Side-chain replacements in a nanobody against a MOSC domain-containing protein

The starting design was a 116-residue nanobody modelled against a MOSC domain-containing protein. Nothing here was measured: the structures were predicted, and the effect of each sequence change was inferred from how a computer model rated the interface.

Target sequence: MEKKISMATIVSINISGSGGVPKLPLKTAIVRFEGVEGDLNRFRTERKNGDPGRAVSIFSMERILQLQEEGHPIDIGTAGENFTIEGIDWPKMEVGMMIRFGSTLIRLSEPCAPCSKIGGSFMENEFSRIDQNKRSGWSRWSASVIEEGAVSVGDAVYLEDI

Starting nanobody: QVQLQESGGGLVQAGGSLRLSCVASGRTISDDVMVWFRQAPGKERKFVAAIWLGSISYAESVKGRFTISRDNAKNTVHLQMNSLKPEDTAVYYCHSNKYGDRADYWGKGTQVTVSS

This is the structural model for those sequences.
């Protein structure tokens, strides 16, 4: 059964085998409960003890573009998101929302707090520019993987009601 | 020059089997994400199976019937297709992409036709 038609699309899939930022692209990726295959999520591994609620992360293509127009050196994957998505109504994202793309399903767990590791993406290291507490709707989101699968660039993204 | 060349397609009756191969030249694919897609006439290209390192993923519609494998010594990826159904009829494409590389590569496709 198909949910409401979504205008959202996977623009890029980004991983880092050594951890940290920037994450670099793949056209098709395998998604496991632990995260995207080949990706080392140092924040989850080092600070959250492998928390499944932080298996993957998503971010707005529109926010990246707007920050670039303001002069920030941010680009796809430089803030460490696994999935760069266009077309989501980011101010309406909430904990517990389910998002489907490719053959995978994820559940939003929390906004990602930015830190100095992504400071290079911002003029004067102003990484708080994407802090949800300061600018609602501007953060990345962490999510758990509910259904493992695969995802390709260009896949449609659907928001599912519970 | 990089080439992906699929083979092993053909006409088969429902319930039958086919084994597709994708041989790469011009690049080593052992570290690539290797993917099979398929495209039925008039439809979008759809994911079938992927293999990367030690991980494999299948589209739900083919789980239990199709098996992807890789032979690094021969620079080849295979798709064993068992219990074929008419809805598996499509052109099957091999795709290769590498982490951190913007380039990706497609084969020309091989036709699979499953008759009832």
């Amino acid at each position: 059964m198909e949910k409401k038609i979504s205008m959202a699309t996977i623009v890029s899939i980004n991983i880092s085998g050594s951890g940290g930022v920037p994450k670099l692209p793949l056209k098709t990726a395998i998604v496991r409960f632990e995260g995207v295959e080949g990706d080392l999520n140092r924040f989850r591994t080092e600070r959250k003890n492998g928390d499944p609620g932080r298996a993957v992360s998503i971010f707005s293509m529109e926010r990246i573009l707007q920050l670039q127009e303001e002069g920030h050196p941010i680009d796809i994957g430089t803030a460490g998101e696994n999935f760069t998505i266009e077309g989501i109504d980011w101010p309406k994202m909430e904990v517990g929302m389910m998002i489907r793309f490719g053959s995978t399903l994820i559940r939003l767990s929390e906004p990602c707090a930015p830190c100095s590791k992504i400071g290079g993406s911002f003029m004067e290291n102003e990484f708080s520019r994407i802090d949800q507490n300061k600018r609602s709707g501007w953060s990345r989101w962490s999510a758990s993987v509910i259904e493992e699968g695969a995802v390709s660039v260009g896949d449609a993204v659907y928001l599912e009601d519970i | 020059q990089v080439q992906l060349q699929e083979s092993g397609g053909g006409l088969v009756q429902a319930g039958g089997s086919l084994r597709l191969s994708c041989v790469a030249s011009g690049r080593t694919i052992s570290d690539d994400v290797m993917v099979w897609f398929r495209q039925a006439p008039g439809k979008e290209r759809k994911f079938v199976a992927a293999i990367w390192l030690g991980s494999i993923s299948y589209a739900e519609s083919v789980k239990g019937r199709f098996t992807i494998s890789r032979d690094n010594a021969k620079n080849t990826v295979h798709l064993q297709m068992n219990s074929l159904k008419p809805e598996d009829t499509a052109v099957y494409y091999c795709h290769s992409n590498k982490y951190g590389d913007r380039a990706d590569y497609w084969g020309k496709g091989t036709q699979v036709t499953v008759s009832s």

Residues are numbered sequentially along each chain, without an antibody numbering scheme.

The nanobody sat across a patch of strands and their neighbouring loops. Val33 and Val35 of CDR1 rested on target Thr28, with Val33 also reaching Leu26, and framework Phe47 lay against target Ala150. In CDR2, Ala50 and Ser57 met target Ile30, while Trp52 lay across Ile15, Leu26, Glu37 and Gly38. Binder Ser55 hydrogen-bonded to target Glu37, and binder Ile56 made a backbone hydrogen bond to target Arg32.

In CDR3, Asn97 and Asp104 flanked target Lys27, with Asn97 hydrogen-bonding to its backbone. Binder Tyr99 touched target Ile15, Ser16 and Leu24 and bonded to the backbone of Gly17. Binder Gly100 shared a main-chain hydrogen bond with target Pro25.

Variant 1. D104Y weakened predicted binding relative to the starting design. Asp104, in CDR3, had rested against target Lys27, placing a small acidic group near a positive charge. Tyrosine removed the acid and added a large ring, either of which could have hurt. The model could not place this variant reliably, so its new contacts were unknown.

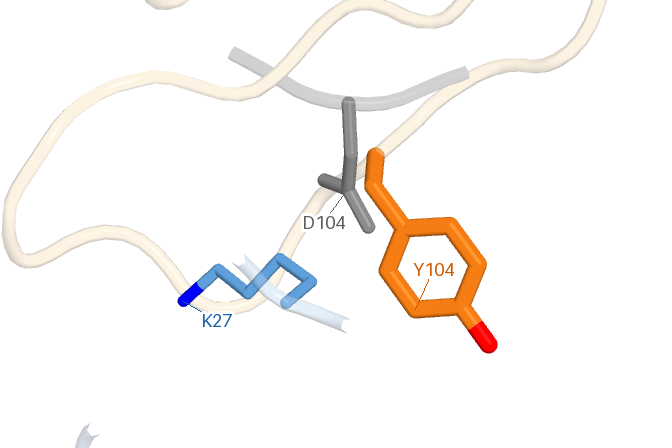
D104Y near target Lys27, with the old side chain in gray, the new one in orange and target residues in blue. Throughout, dashed lines are the polar contacts of just the one model drawn; the text follows the consensus of the predictions, so the two can differ.

Variant 2. With D104E, predicted binding was also weaker. Glutamate kept the negative charge and added only a methylene, yet the complex had no dependable arrangement. Charge alone was evidently not enough beside target Lys27, and the short reach of aspartate may have mattered. The starting design remained the running best.

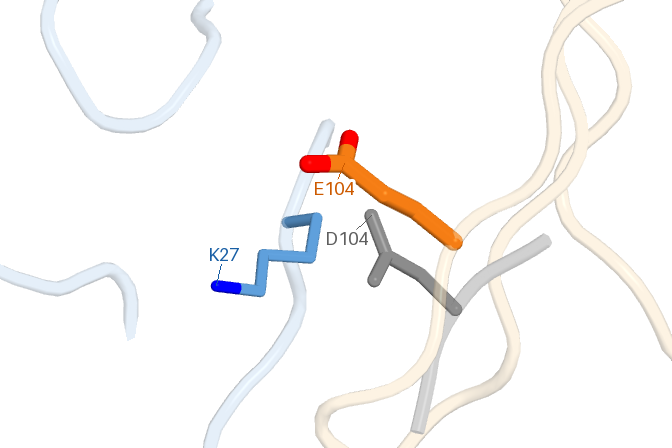
D104E and target Lys27.

Variant 3. V33L gave weaker predicted binding. Val33, in CDR1, had fitted against target Leu26 and Thr28. Leucine is also hydrophobic, but it is longer and branches farther from the backbone, so it may have crowded a spot that suited valine. No trustworthy model of the complex emerged to confirm that.

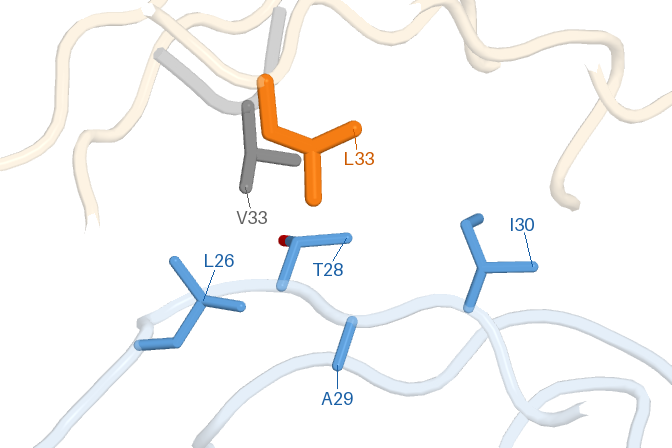
V33L with target Leu26, Thr28, Ala29 and Ile30.

Variant 4. Predicted binding was weaker with S55W. The small hydroxyl of Ser55, in CDR2, had hydrogen-bonded to target Glu37. A bulky indole would be unlikely to reproduce that bond in the same space, although the variant's placement was too uncertain to show it. The starting design was kept.

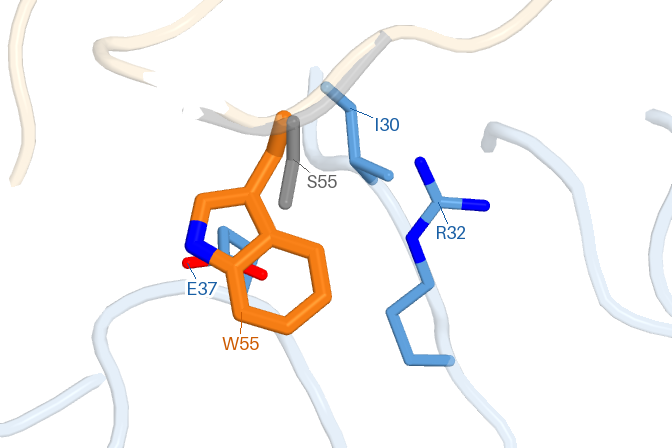
S55W overlaid on the earlier design's pose, with target Ile30, Arg32 and Glu37.

Variant 5. S57I made predicted binding much stronger. Ser57, in CDR2, had touched only target Ile30. Isoleucine kept that contact and extended to Glu148 and Gly149. The likely benefit was a branched hydrocarbon covering the exposed Ile30 side chain and the adjacent strand, where glycine leaves room for a close approach. This variant became the running best.

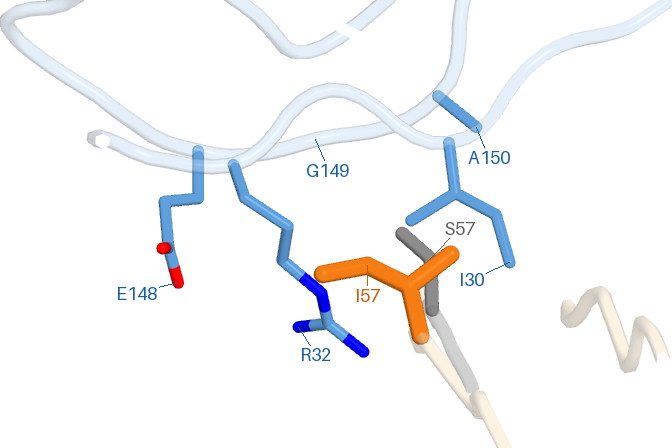
S57I with target Ile30, Arg32, Glu148, Gly149 and Ala150.

Variant 6. I57E left predicted binding much weaker than in the running best. It put a carboxylate where isoleucine had covered target Ile30, Glu148 and Gly149, and the model found no convincing way to dock it. Burying a charge against hydrophobic surface is costly, and repulsion from Glu148 may have added to the cost.

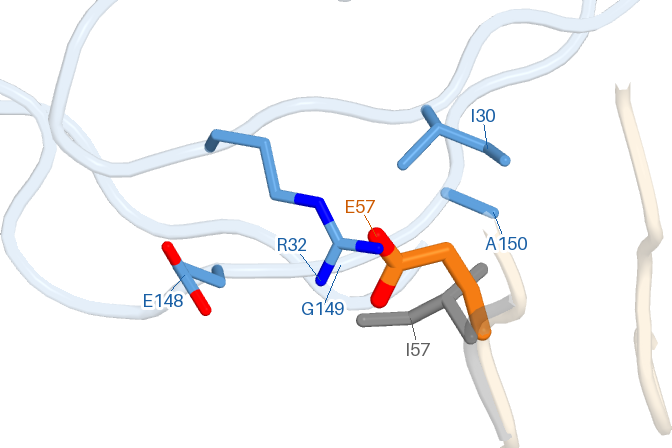
I57E overlaid on the earlier design's pose, with target Ile30, Arg32, Glu148 and Gly149.

Variant 7. I57R likewise produced much weaker predicted binding. Arginine might in principle have paired with target Glu148, but no reliable complex appeared. Since both charges fared badly, the simplest reading was that the surface around target Ile30 and Gly149 favored a compact nonpolar partner. Ile57 stayed.

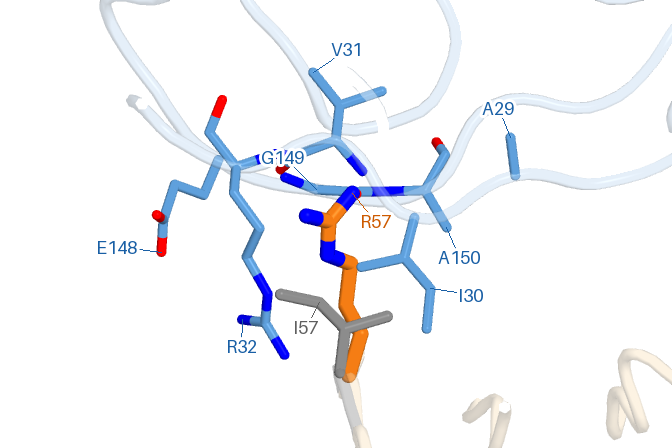
I57R overlaid on the earlier design's pose, with target Ile30, Arg32, Glu148 and Gly149.

Variant 8. A50V strengthened predicted binding. Ala50, in CDR2, had only grazed target Ile30, whereas valine sat firmly against it. The extra methyl groups probably filled a small gap, so that Val50 and Ile57 covered the same target side chain together. Binder Ile57 lost its contact with target Glu148, which was apparently dispensable. The design with both replacements became the running best.

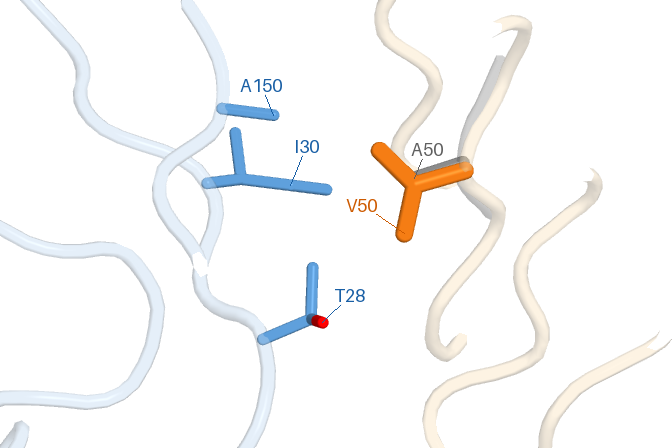
A50V with target Thr28, Ile30 and Ala150.

Variant 9. For I57G+N97M+Y99F, predicted binding was much weaker, and the pose was unresolved. Glycine removed the side chain that had been touching target Ile30, Arg32 and Gly149. Methionine lacked the amide with which Asn97 had bonded to the backbone of target Lys27. Phenylalanine kept the ring that had met target Ile15, Leu24 and Leu26, but lacked the hydroxyl for bonding to Gly17. Any of these losses could have contributed, and their shares could not be separated.

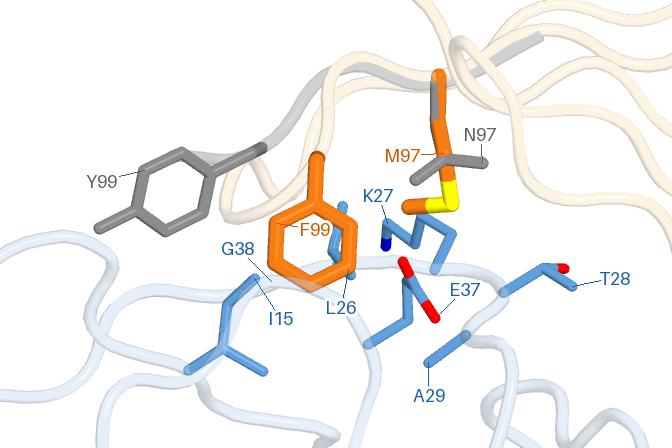
N97M and Y99F overlaid on the earlier design's pose, with target Ile15, Leu26, Lys27 and Thr28.

Variant 10. Y99E resulted in weaker predicted binding. Tyr99, in CDR3, had lain against target Ile15, Leu24 and Leu26 and bonded to the backbone of Gly17. Glutamate retained only the Ile15 contact. A charged group was probably a poor match for this cluster of aliphatic side chains, and the running best kept its tyrosine.

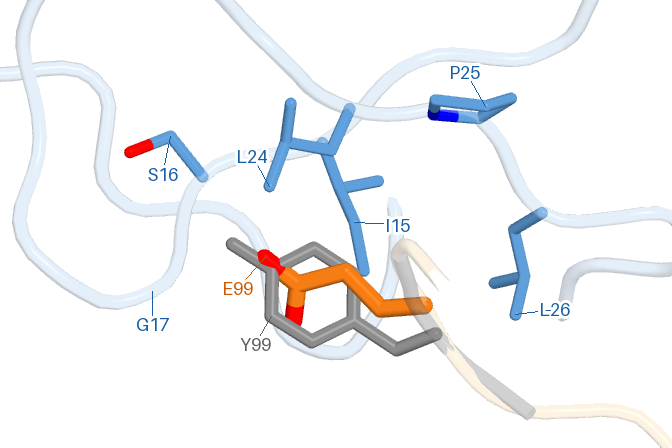
Y99E with target Ile15, Gly17, Leu24 and Leu26.

Variant 11. W52Y+I56T+Y99A yielded stronger predicted binding. In CDR2, Tyr52 kept tryptophan's contacts with target Glu37 and Gly38 but gave up Ile15 and Leu26. Thr56 preserved the backbone hydrogen bond to target Arg32. In CDR3, Ala99 still touched target Ile15 and Leu26, though it lost Leu24 and the Gly17 bond.

New contacts appeared elsewhere: binder Leu53 with target Glu37, binder Ser55 with target Ile30, and binder His95 with target Lys27. Trimming two large aromatics may have let the loops settle differently, but no single replacement could be credited. All three were carried forward in the new running best.

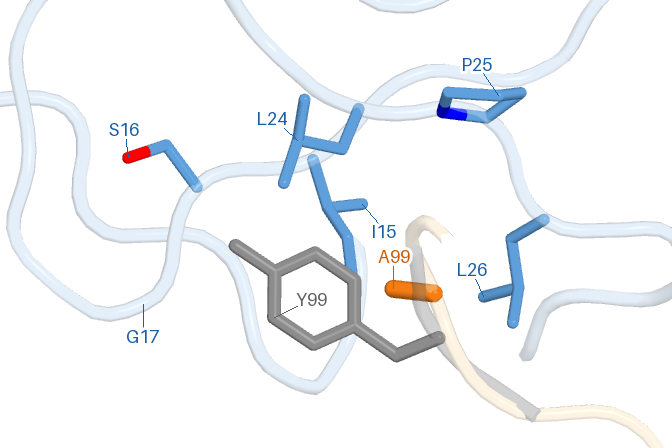
Y99A with target Ile15, Gly17, Leu24 and Leu26.

Variant 12. The reversion V50A weakened predicted binding. Alanine still touched target Ile30, but contacts were lost between binder Val33 and target Thr28, binder Leu53 and target Glu37, and binder His95 and target Lys27. In exchange, binder Ile57 regained target Glu148 and binder Asn97 bonded to the backbone of target Thr28. Valine had now outperformed alanine in two backgrounds, perhaps because its bulk helped seat the wider interface, and it was retained.

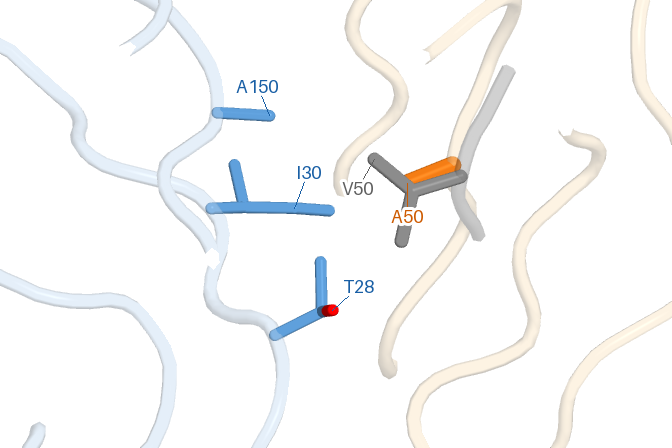
V50A with target Thr28, Ile30 and Ala150.

Variant 13. G100Y led to weaker predicted binding. The CDR3 tyrosine kept glycine's main-chain bond to target Pro25, added contacts with Ile15 and Leu24, and bonded to the backbone of Gly17. Binder Asp104 also formed a salt bridge with target Lys27, and binder Ile57 reached target Glu148.

On the other side of the ledger, binder Tyr52 lost target Gly38, binder Ser55 lost a hydrogen bond it had been making to target Arg32, and binder His95 left target Lys27. The ring may have shifted the nanobody at the expense of CDR2, but the contacts alone did not explain the net result.

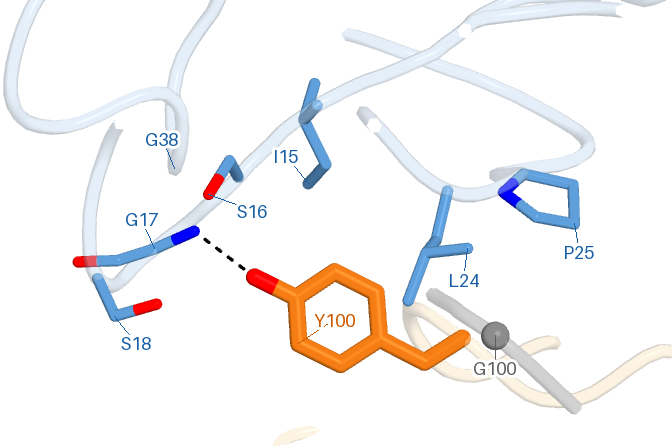
G100Y with target Ile15, Gly17, Leu24, Pro25 and Gly38.

Variant 14. Predicted binding was much weaker for G100I, which could not be positioned with any certainty. Gly100 had engaged target Pro25 purely through its backbone. Glycine allows conformations that other residues resist, and beta-branched isoleucine is especially restrictive. That could explain why both replacements hurt and why this one hurt more than tyrosine.

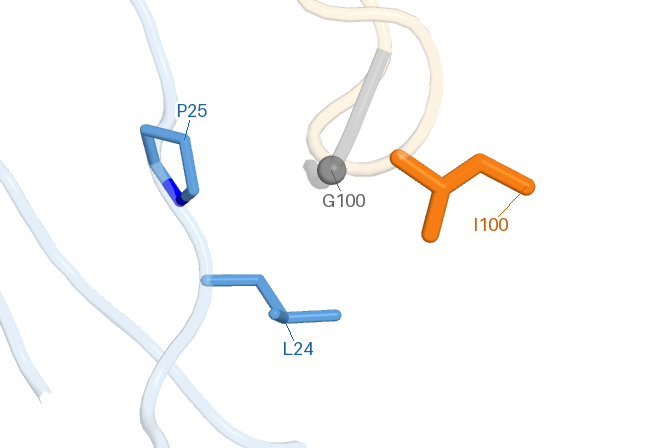
G100I overlaid on the earlier design's pose, with target Leu24 and Pro25.

Variant 15. N97H brought much weaker predicted binding. Asn97, in CDR3, had both leaned on target Lys27 and hydrogen-bonded to its backbone. Histidine can form hydrogen bonds too, but its ring is bulkier and presents them at different angles. A geometric mismatch seemed plausible, though the model gave no settled complex to inspect.

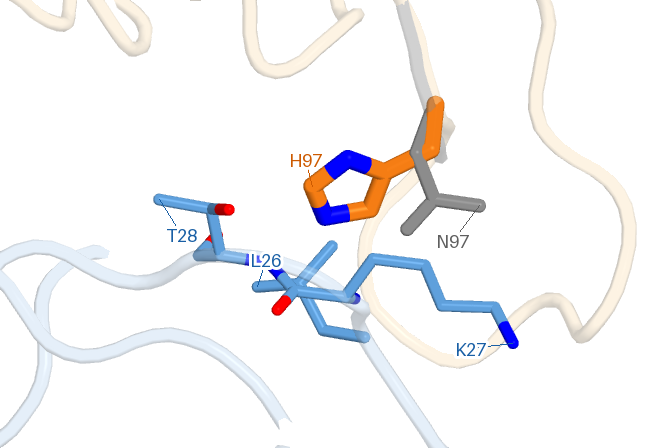
N97H overlaid on the earlier design's pose, with target Leu26, Lys27 and Thr28.

Variant 16. With Y52F+L53G+A99Y, predicted binding was weaker than in the running best. Phe52 kept target Glu37 but lost Gly38, and Gly53 had no lasting contact where leucine had touched Glu37. Binder Ser55 lost both its contact with target Ile30 and its bond to Arg32. Tyr99 recovered target Leu24 and the Gly17 bond while still touching Ile15 and Leu26. The looser CDR2 may have outweighed that recovery, but the individual effects were not isolated.

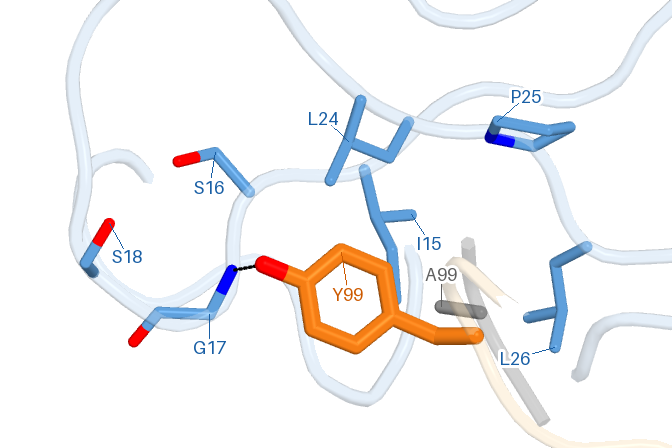
A99Y with target Ile15, Gly17, Leu24 and Leu26.

The best design overall was variant 11, carrying A50V+W52Y+I56T+S57I+Y99A. Its predicted binding was much stronger than that of the starting design, and its interface was modelled with confidence.

Final nanobody: QVQLQESGGGLVQAGGSLRLSCVASGRTISDDVMVWFRQAPGKERKFVAVIYLGSTIYAESVKGRFTISRDNAKNTVHLQMNSLKPEDTAVYYCHSNKAGDRADYWGKGTQVTVSS

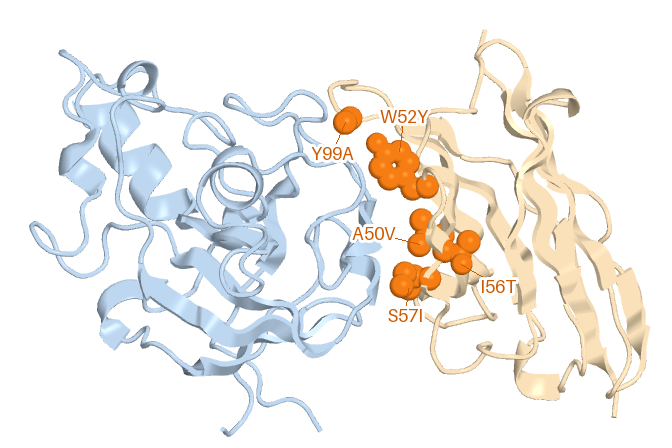
The whole final complex, with the target in pale blue, the nanobody in pale orange and the side chains that differ from the start as orange spheres.

Against this target, the predictions most clearly favored compact, branched hydrophobic side chains around target Ile30. Binder Val50 covered it, and binder Ile57 bridged from it to Gly149 and Ala150. Nearby, binder Val33 and Val35 rested on target Thr28, and binder Phe47 on target Ala150.

At the surrounding loops, the predictions favored small residues with well-placed hydrogen bonds: binder Ser55 with target Arg32 and Glu37, binder Asn97 with the target Lys27 backbone, and binder Gly100 with target Pro25. Aspartate was the preferred residue at binder position 104, beside target Lys27. Tyr52, Thr56 and Ala99 were supported only as a set, though they showed that position 99 did not need a large ring to meet target Ile15 and Leu26.

The changes to avoid, according to the predictions, were either charge at binder position 57, an acid at 99, a return to alanine at 50, and larger side chains at 33, 55, 97, 100 and 104. Extra contacts at one spot did not help when others were given up elsewhere.